Mutating a minibinder against a glyoxalase family protein

The target is a glyoxalase family protein from Haliscomenobacter.

Target sequence: MRDQQLLTIRPELQLDTTSSTPAETFQNQTLRQVLKFQHDLLVAAFRSYIRKRHGVYKALSEKGKLDWISSSLQKDQQLRQLMAGMVIGQFTGAEWEQFAANEPEYLRRLITMLIQRLQTAAEELS

Starting binder sequence: MTEDELYRLLKPDVAEINRILDEGDDERAFRRMVELARELAKISNFTAQEIFDKLAEGSWLSKDAMERYLRSFN

Backbone model:
């Protein structure tokens, strides 16, 4: 029930996984779709993080904002765990099993893509 | 220009590419990366290949898809 409902609400992306490694397949079939589905909530959570820091983000240049996003997720373990959990919490049971089987690699890809997504949305975060 | 400075300069272009990918048009995203790499090579001390590699590093287009498009596009 839960897993079927999760798959039903995901955005449609036409992804060619021919000749892809398992890690790139997971990135394209799971991470891209879940991150796009969760976009608004991920942005909202990061905006809340910014608000607690008294206008520092708003005062930064465009380049400074991108660097600050990356640095925040790389250096603040609590933020990273929260936001990774918001993504992982949308996995099916099978997707969790794939993730857990190579967690260091897949978590690294998740965090990289999360950073890239927030950087793409940098103006929404102001 | 250092490689690090190039990366920082390209971030808005990477953002454009990723917006196209979120629309589900991976081929258009790839073509845009090629266009940008060629244009920026004309005004920098980096080759088009070096610039393309930096755009691809920031992009969530799969490595396998990029390799396929490179073979068919060129």
């Amino acid at each position: 029930m839960r897993d079927q409902q999760l798959l039903t609400i995901r955005p449609e992306l036409q992804l060619d996984t021919t000749s892809s490694t398992p890690a790139e397949t997971f990135q394209n079939q799971t991470l891209r779709q879940v991150l796009k589905f969760q976009h608004d909530l991920l942005v909202a959570a990061f905006r809340s993080y910014i608000r607690k820091r008294h206008g520092v983000y708003k005062a930064l240049s465009e380049k400074g904002k991108l660097d600050w996003i990356s640095s925040s997720l790389q250096k603040d373990q609590q933020l990273r765990q929260l936001m990774a959990g918001m993504v992982i919490g949308q996995f099916t049971g099978a997707e969790w099993e794939q993730f857990a089987a190579n967690e260091p690699e897949y978590l690294r890809r998740l965090i990289t893509m999360l950073i890239q997504r927030l950087q793409t949305a940098a103006e929404e975060l102001s | 220009m250092t490689e690090d400075e190039l990366y920082r300069l390209l971030k808005p272009d990477v953002a454009e590419i990723n917006r196209i990918l979120d629309e589900g048009d991976d081929e258009r995203a790839f073509r845009r990366m090629v266009e940008l790499a060629r244009e920026l090579a004309k005004i920098s001390n980096f080759t088009a290949q070096e610039i393309f590699d930096k755009l691809a590093e920031g992009s969530w287009l799969s490595k396998d898809a990029m390799e396929r498009y490179l073979r068919s596009f060129n």

Every structure and every change in binding described here is a computed prediction rather than a measurement.

1. Q: In the starting binder, the initial reference, A15 and N18 on helix 1 graze target T120, and K63 on helix 4 grazes target E24. How do A15S, N18Y and K63R affect the predicted favourability of binding? A: It goes down sharply. The variant has no reliable placement on the target, so contacts cannot show which mutation is responsible.

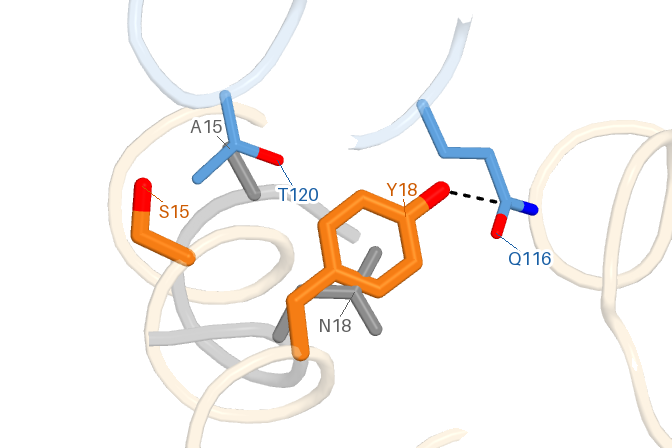
N18Y and A15S near target Q116 and T120, with old side chains gray, new ones orange and target residues blue. Throughout, dashed lines are the polar contacts of just the one model drawn; the description keeps to bonds found in a majority of the models.

2. Q: Binder G58, on helix 3, only brushes target Q116. Is predicted binding preserved, improved or reduced following G58L? A: Greatly improved, and this variant becomes the reference. The leucine rests against target L66, and the binder shifts so that its D4 hydrogen-bonds to target S61 and the E62 backbone. Binder W60 leaves target R32, and binder R68 releases target D16 and T18. The new hydrophobic contact and the anchoring of helix 1 probably outweigh those losses.

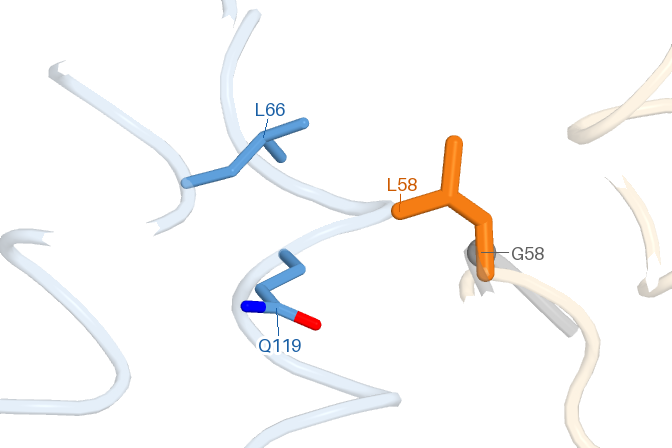
G58L beside target L66 and Q119, with the old binder laid onto the new pose.

3. Q: On binder helix 1, D4 hydrogen-bonds to target S61 and the backbone of E62 and K63, Y7 lies against target K63 and L66, and R8 against target E62. How should a variant with D4P, Y7A and R8N rank in predicted binding? A: Below the reference. In a different pose, P4 and A7 make no lasting contact, while N8 hydrogen-bonds to target K63. That bond probably cannot replace the aspartate's hydrogen bonds and the tyrosine's packing.

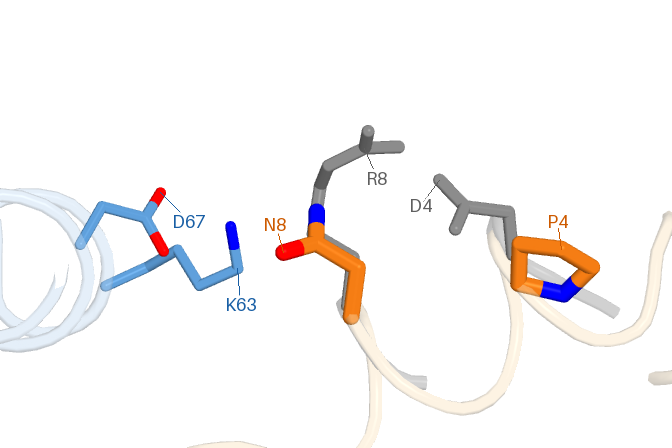
D4P and R8N near target K63 and D67, with the old binder laid onto the new pose.

4. Q: Binder L58 touches target L66, and the adjoining loop residue S59 skims target Q116. Do L58H and S59H weaken or strengthen the modelled grip? A: They weaken it greatly, leaving no dependable pose. A polar histidine may be a poor partner for target L66, although its effect cannot be separated from that of S59H.

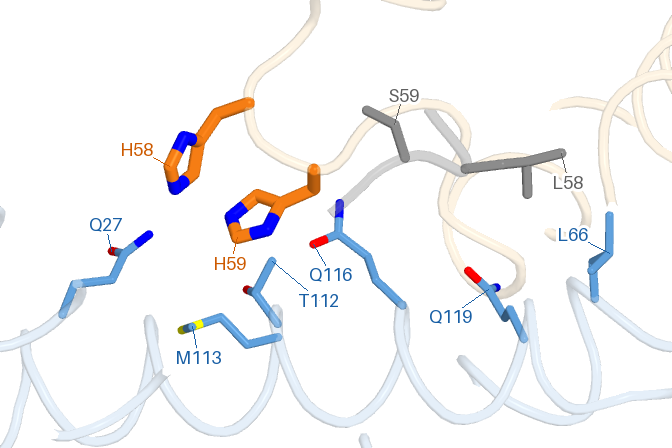
L58H and S59H on the earlier pose, near target L66, M113, Q116 and Q119.

5. Q: Binder L21, on helix 1, hydrogen-bonds through its backbone to target R32, while L58 meets target L66. How does a variant with L21N and L58F compare with the reference? A: It is predicted to underperform by a wide margin. Both contacts survive, but binder D4 loses its hold on target S61. The larger ring may nudge the binder out of position, or asparagine may support helix 1 less well than leucine.

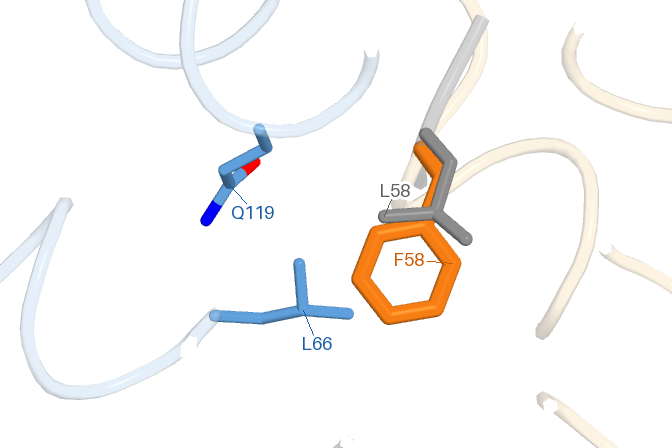
L58F beside target L66 and Q119.

6. Q: Binder D22, on helix 1, forms a salt bridge with target R117 and meets target K36 through packing and a backbone hydrogen bond. How does D22W alter predicted recognition of the target? A: Recognition worsens markedly, and no convincing complex emerges. A likely reason is that tryptophan puts uncharged bulk where a small acid complements two basic side chains.

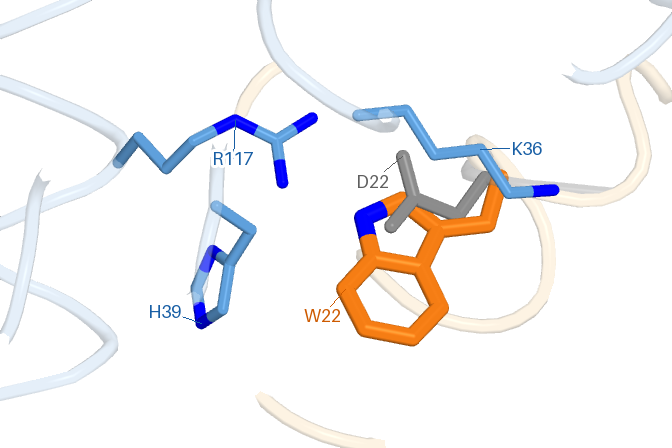
D22W on the earlier pose, near target K36, H39 and R117.

7. Q: Binder D4 hydrogen-bonds to target S61, E62 and K63, whereas V34 on helix 2 has no regular target partner. How do D4E and V34E affect the computed favourability of binding? A: It falls steeply, and the pose becomes uncertain. Glutamate may be too long for the bonds that D4 makes, or a charge at position 34 may disturb the binder's fold.

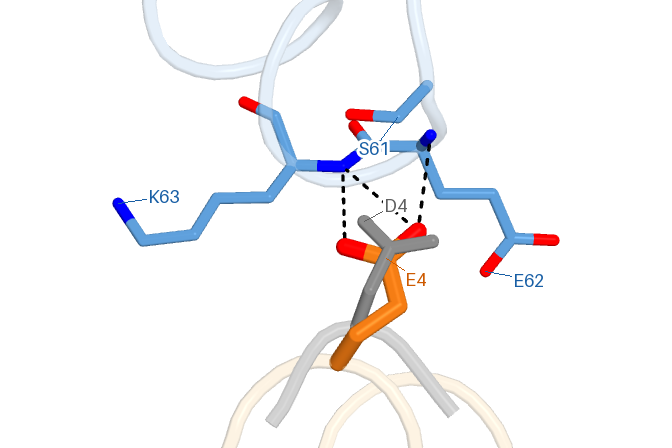
D4E beside target S61, E62 and K63.

8. Q: Binder D4 holds target S61 through K63, N18 now hydrogen-bonds to target T120, and E57 on helix 3 lightly touches target Q116. Is predicted binding preserved, improved or reduced following D4L, N18F and E57L? A: Much reduced, with no trustworthy placement. None of the new side chains can hydrogen-bond, so they plausibly suit these polar partners poorly.

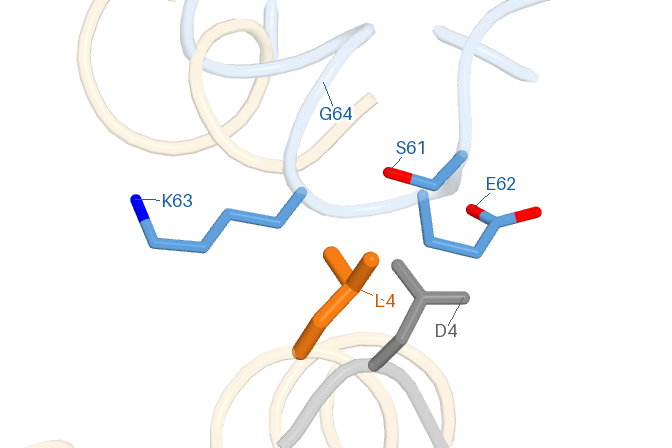
D4L on the earlier pose, near target S61, E62, K63 and G64.

9. Q: Binder L21 bonds through its backbone to target R32. D64, on helix 4, forms a salt bridge with target R109 while pressing against the like-charged target E24. Where should the variant with L21E and D64A rank in predicted binding? A: Far below the reference, and without a settled pose. Alanine removes any repulsion from E24 but also the bridge, which may matter more; L21E could contribute too.

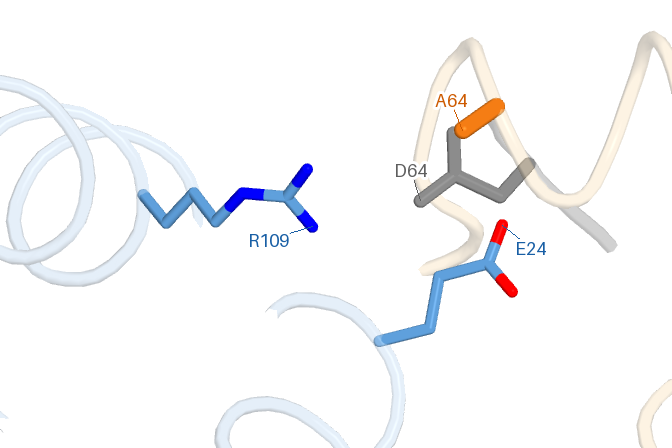
D64A beside target E24 and R109.

10. Q: Binder D22 pairs with target R117, L58 with target L66, and D64 with target R109. Do D22E, L58G and D64E weaken or strengthen the expected grip? A: They weaken it severely, and the binder cannot be placed reliably. Restoring glycine presumably gives up the gain from trial 2, so this says little about the longer acids on their own.

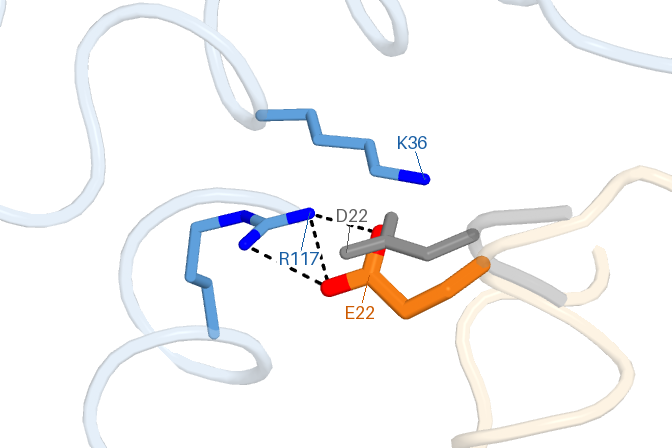
D22E beside target K36 and R117.

11. Q: Binder D26, on helix 2, forms a salt bridge with target R32, as D64 does with target R109. How do D26E and D64S affect the binder relative to the reference? A: It is expected to underperform heavily, and no clear pose is found. Serine lacks the charge for one bridge, and the extra length of glutamate may misalign the other.

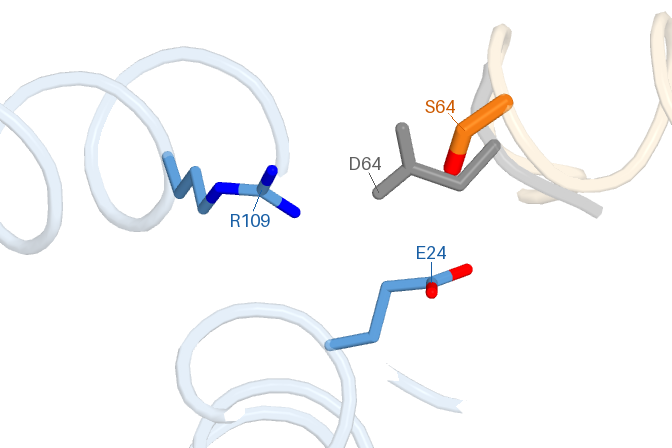
D64S on the earlier pose, near target E24 and R109.

12. Q: Binder E3, on helix 1, leans on target K63, and loop residue G24 skirts target L13, Q14, L15 and R32. How do E3W and G24Y alter modelled recognition? A: It becomes far worse, with no credible pose. The loop may need glycine's small size or backbone freedom, and removing an acid beside a lysine may add to the cost.

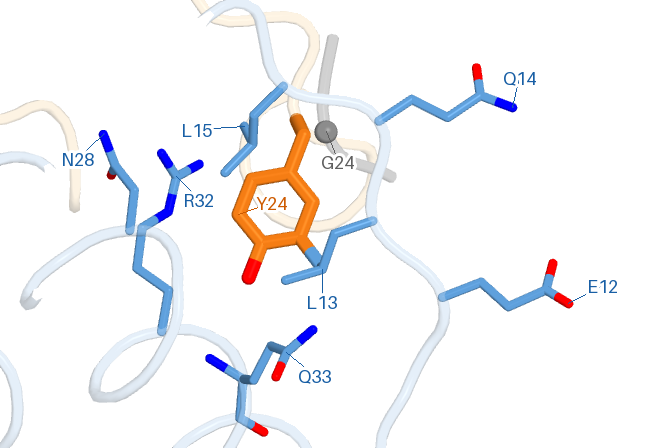
G24Y near target L13, Q14, L15 and R32.

13. Q: Binder N18 hydrogen-bonds to target T120. How does N18T alone affect the predicted favourability of binding? A: It drops a long way, leaving the complex poorly defined. Threonine branches close to the backbone and may fit this helical site badly; there are no dependable contacts to show whether the hydrogen bond itself matters.

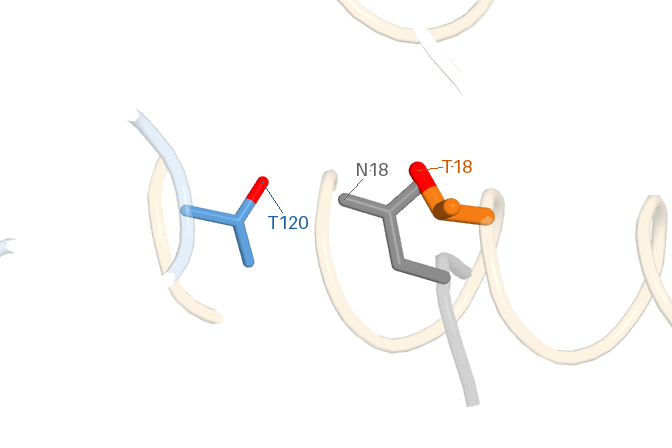
N18T on the earlier pose, beside target T120.

14. Q: Binder L21 bonds through its backbone to target R32, while D64 and R68 on helix 4 form salt bridges with target R109 and E24, respectively. Is predicted binding preserved, improved or reduced following L21Y, D64Y and R68H? A: Strongly reduced. Y21 keeps the backbone bond and adds packing and a hydrogen bond with R32, but Y64 merely lies against E24, and H68 has no stable partner. Losing the helix 4 salt bridges probably outweighs the added contacts.

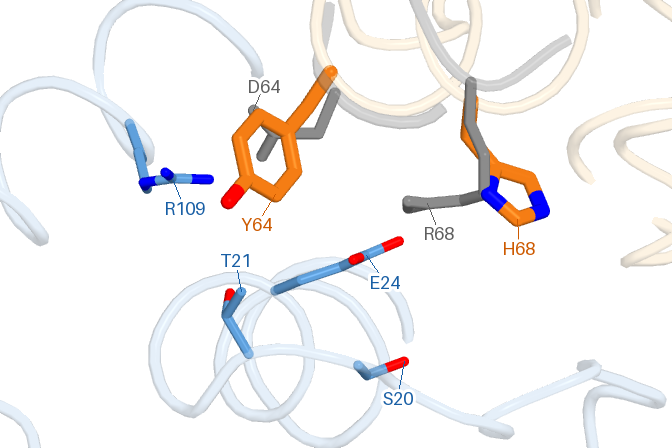
D64Y and R68H near target S20, T21, E24 and R109.

15. Q: Binder E3 rests on target K63, and D26 pairs with target R32. How should the variant with E3K and D26H rank in computed binding? A: Far below the reference, with its position on the target unresolved. Both mutations remove acids facing basic residues, and the new lysine may be repelled by target K63.

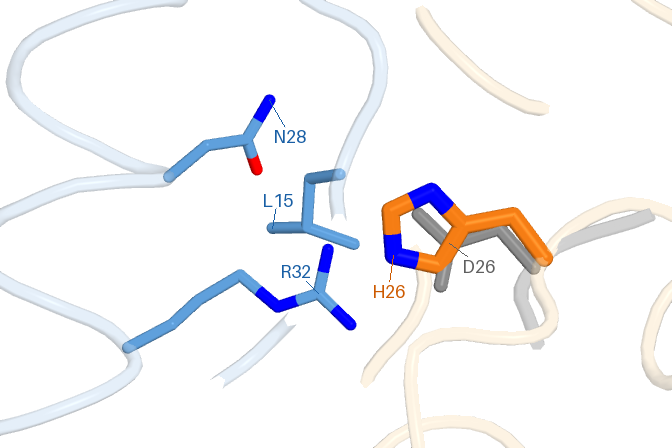
D26H on the earlier pose, near target L15, N28 and R32.

16. Q: Binder L21 offers target R32 only a backbone hydrogen bond, and L36 on helix 2 makes no persistent target contact. Do L21Y and L36A weaken or strengthen the predicted grip? A: They strengthen it, and both join G58L in the reference. Tyrosine keeps the backbone bond, lies against R32 and adds a hydrogen bond to it, although binder N18 loses its bond to target T120. An aromatic ring suits arginine's flat charged group, and unlike in trial 14 the helix 4 bridges remain. That probably explains the gain, but L36A may contribute indirectly.

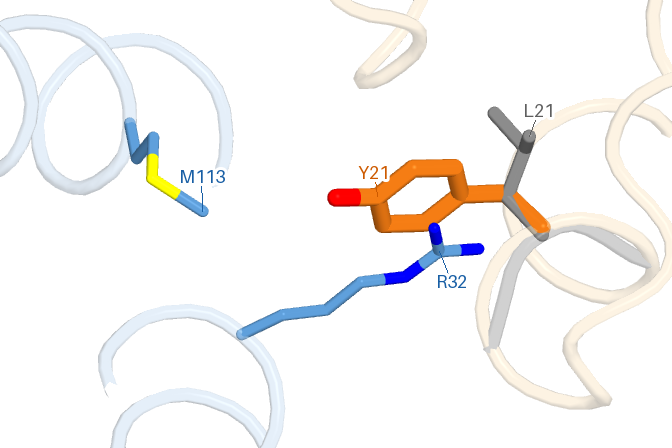
L21Y beside target R32 and M113.

17. Q: Binder D22 engages target K36 and R117, and L58 sits against target L66. How does a variant with D22A and L58Y compare with the new reference? A: It is predicted to fall far short, and no firm pose results. Alanine cannot form the salt bridge, and tyrosine may be too bulky beside L66. Both explanations agree with earlier trials at these positions.

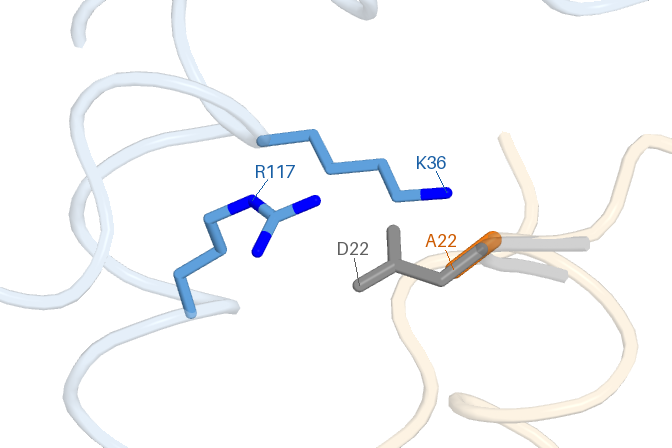
D22A on the earlier pose, near target K36 and R117.

18. Q: Binder K11, on helix 1, forms a salt bridge with target E62, and K54 on helix 3 has no consistent target contact. Binder loop residue W60 nestles against target Q116, R117 and T120, hydrogen-bonding to T120 and the Q116 backbone. How do K11M, K54R and W60F alter predicted recognition? A: Recognition improves, and all three mutations are kept. M11 lies against target E62 and L66, R54 still lacks a partner, and F60 retains the packing without the hydrogen bonds. Binder N18 regains its bond to target T120, the E57 backbone bonds to target Q116, and L58 reaches target Q119, while binder D4 and V14 lose packing against target S61 and T120, respectively. A smaller ring and more hydrophobic cover for L66 may seat the binder better, though no single mutation can be credited.

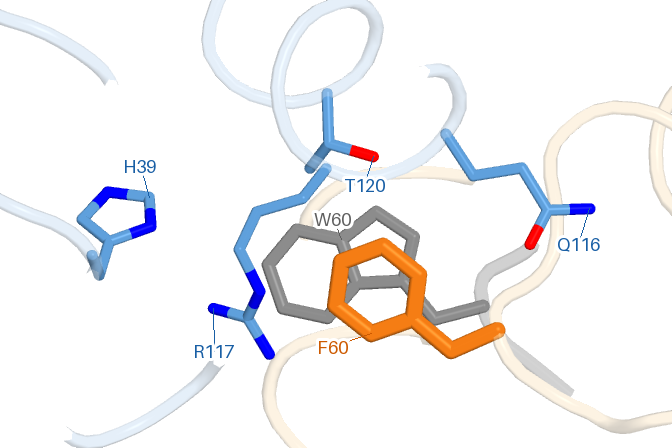
W60F near target H39, Q116, R117 and T120.

The best design overall carries K11M, L21Y, L36A, K54R, G58L and W60F, and is predicted to bind far better than the starting binder.

Final binder sequence: MTEDELYRLLMPDVAEINRIYDEGDDERAFRRMVEAARELAKISNFTAQEIFDRLAELSFLSKDAMERYLRSFN

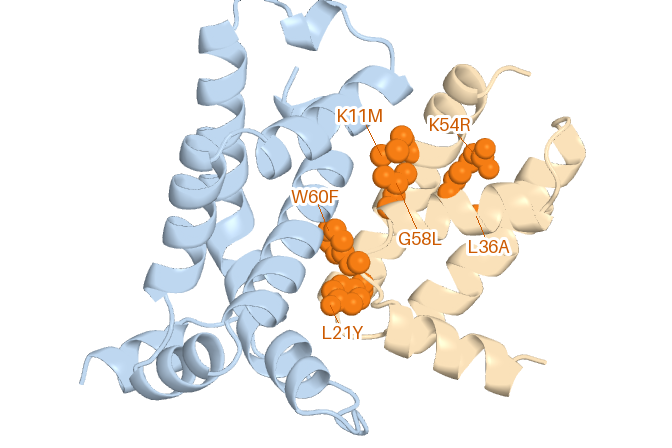
The final complex, with the target pale blue, the binder pale orange and side chains that differ from the start shown as orange spheres.

The predictions favour a binder that covers target L66 with hydrophobic side chains. Leucine at binder position 58 has the clearest support, with Y7 and M11 packing on the same target residue. They also favour tyrosine at 21 against target R32 and phenylalanine at 60 against target Q116, R117 and T120, although these, like M11, are tested only alongside other mutations.

Around that packing, the favoured designs keep short acids at binder D4 for target S61 and the adjoining backbone, D22 for target K36 and R117, D26 for target R32, and D64 for target R109. They also keep R68 opposite target E24 and N18 beside target T120. The predictions argue directly against tryptophan at binder position 22, threonine at 18 and glycine at 58. With less certainty, because the mutations come in groups, they discourage rings at 58, bulk at 24, and lengthening or neutralising the interface aspartates.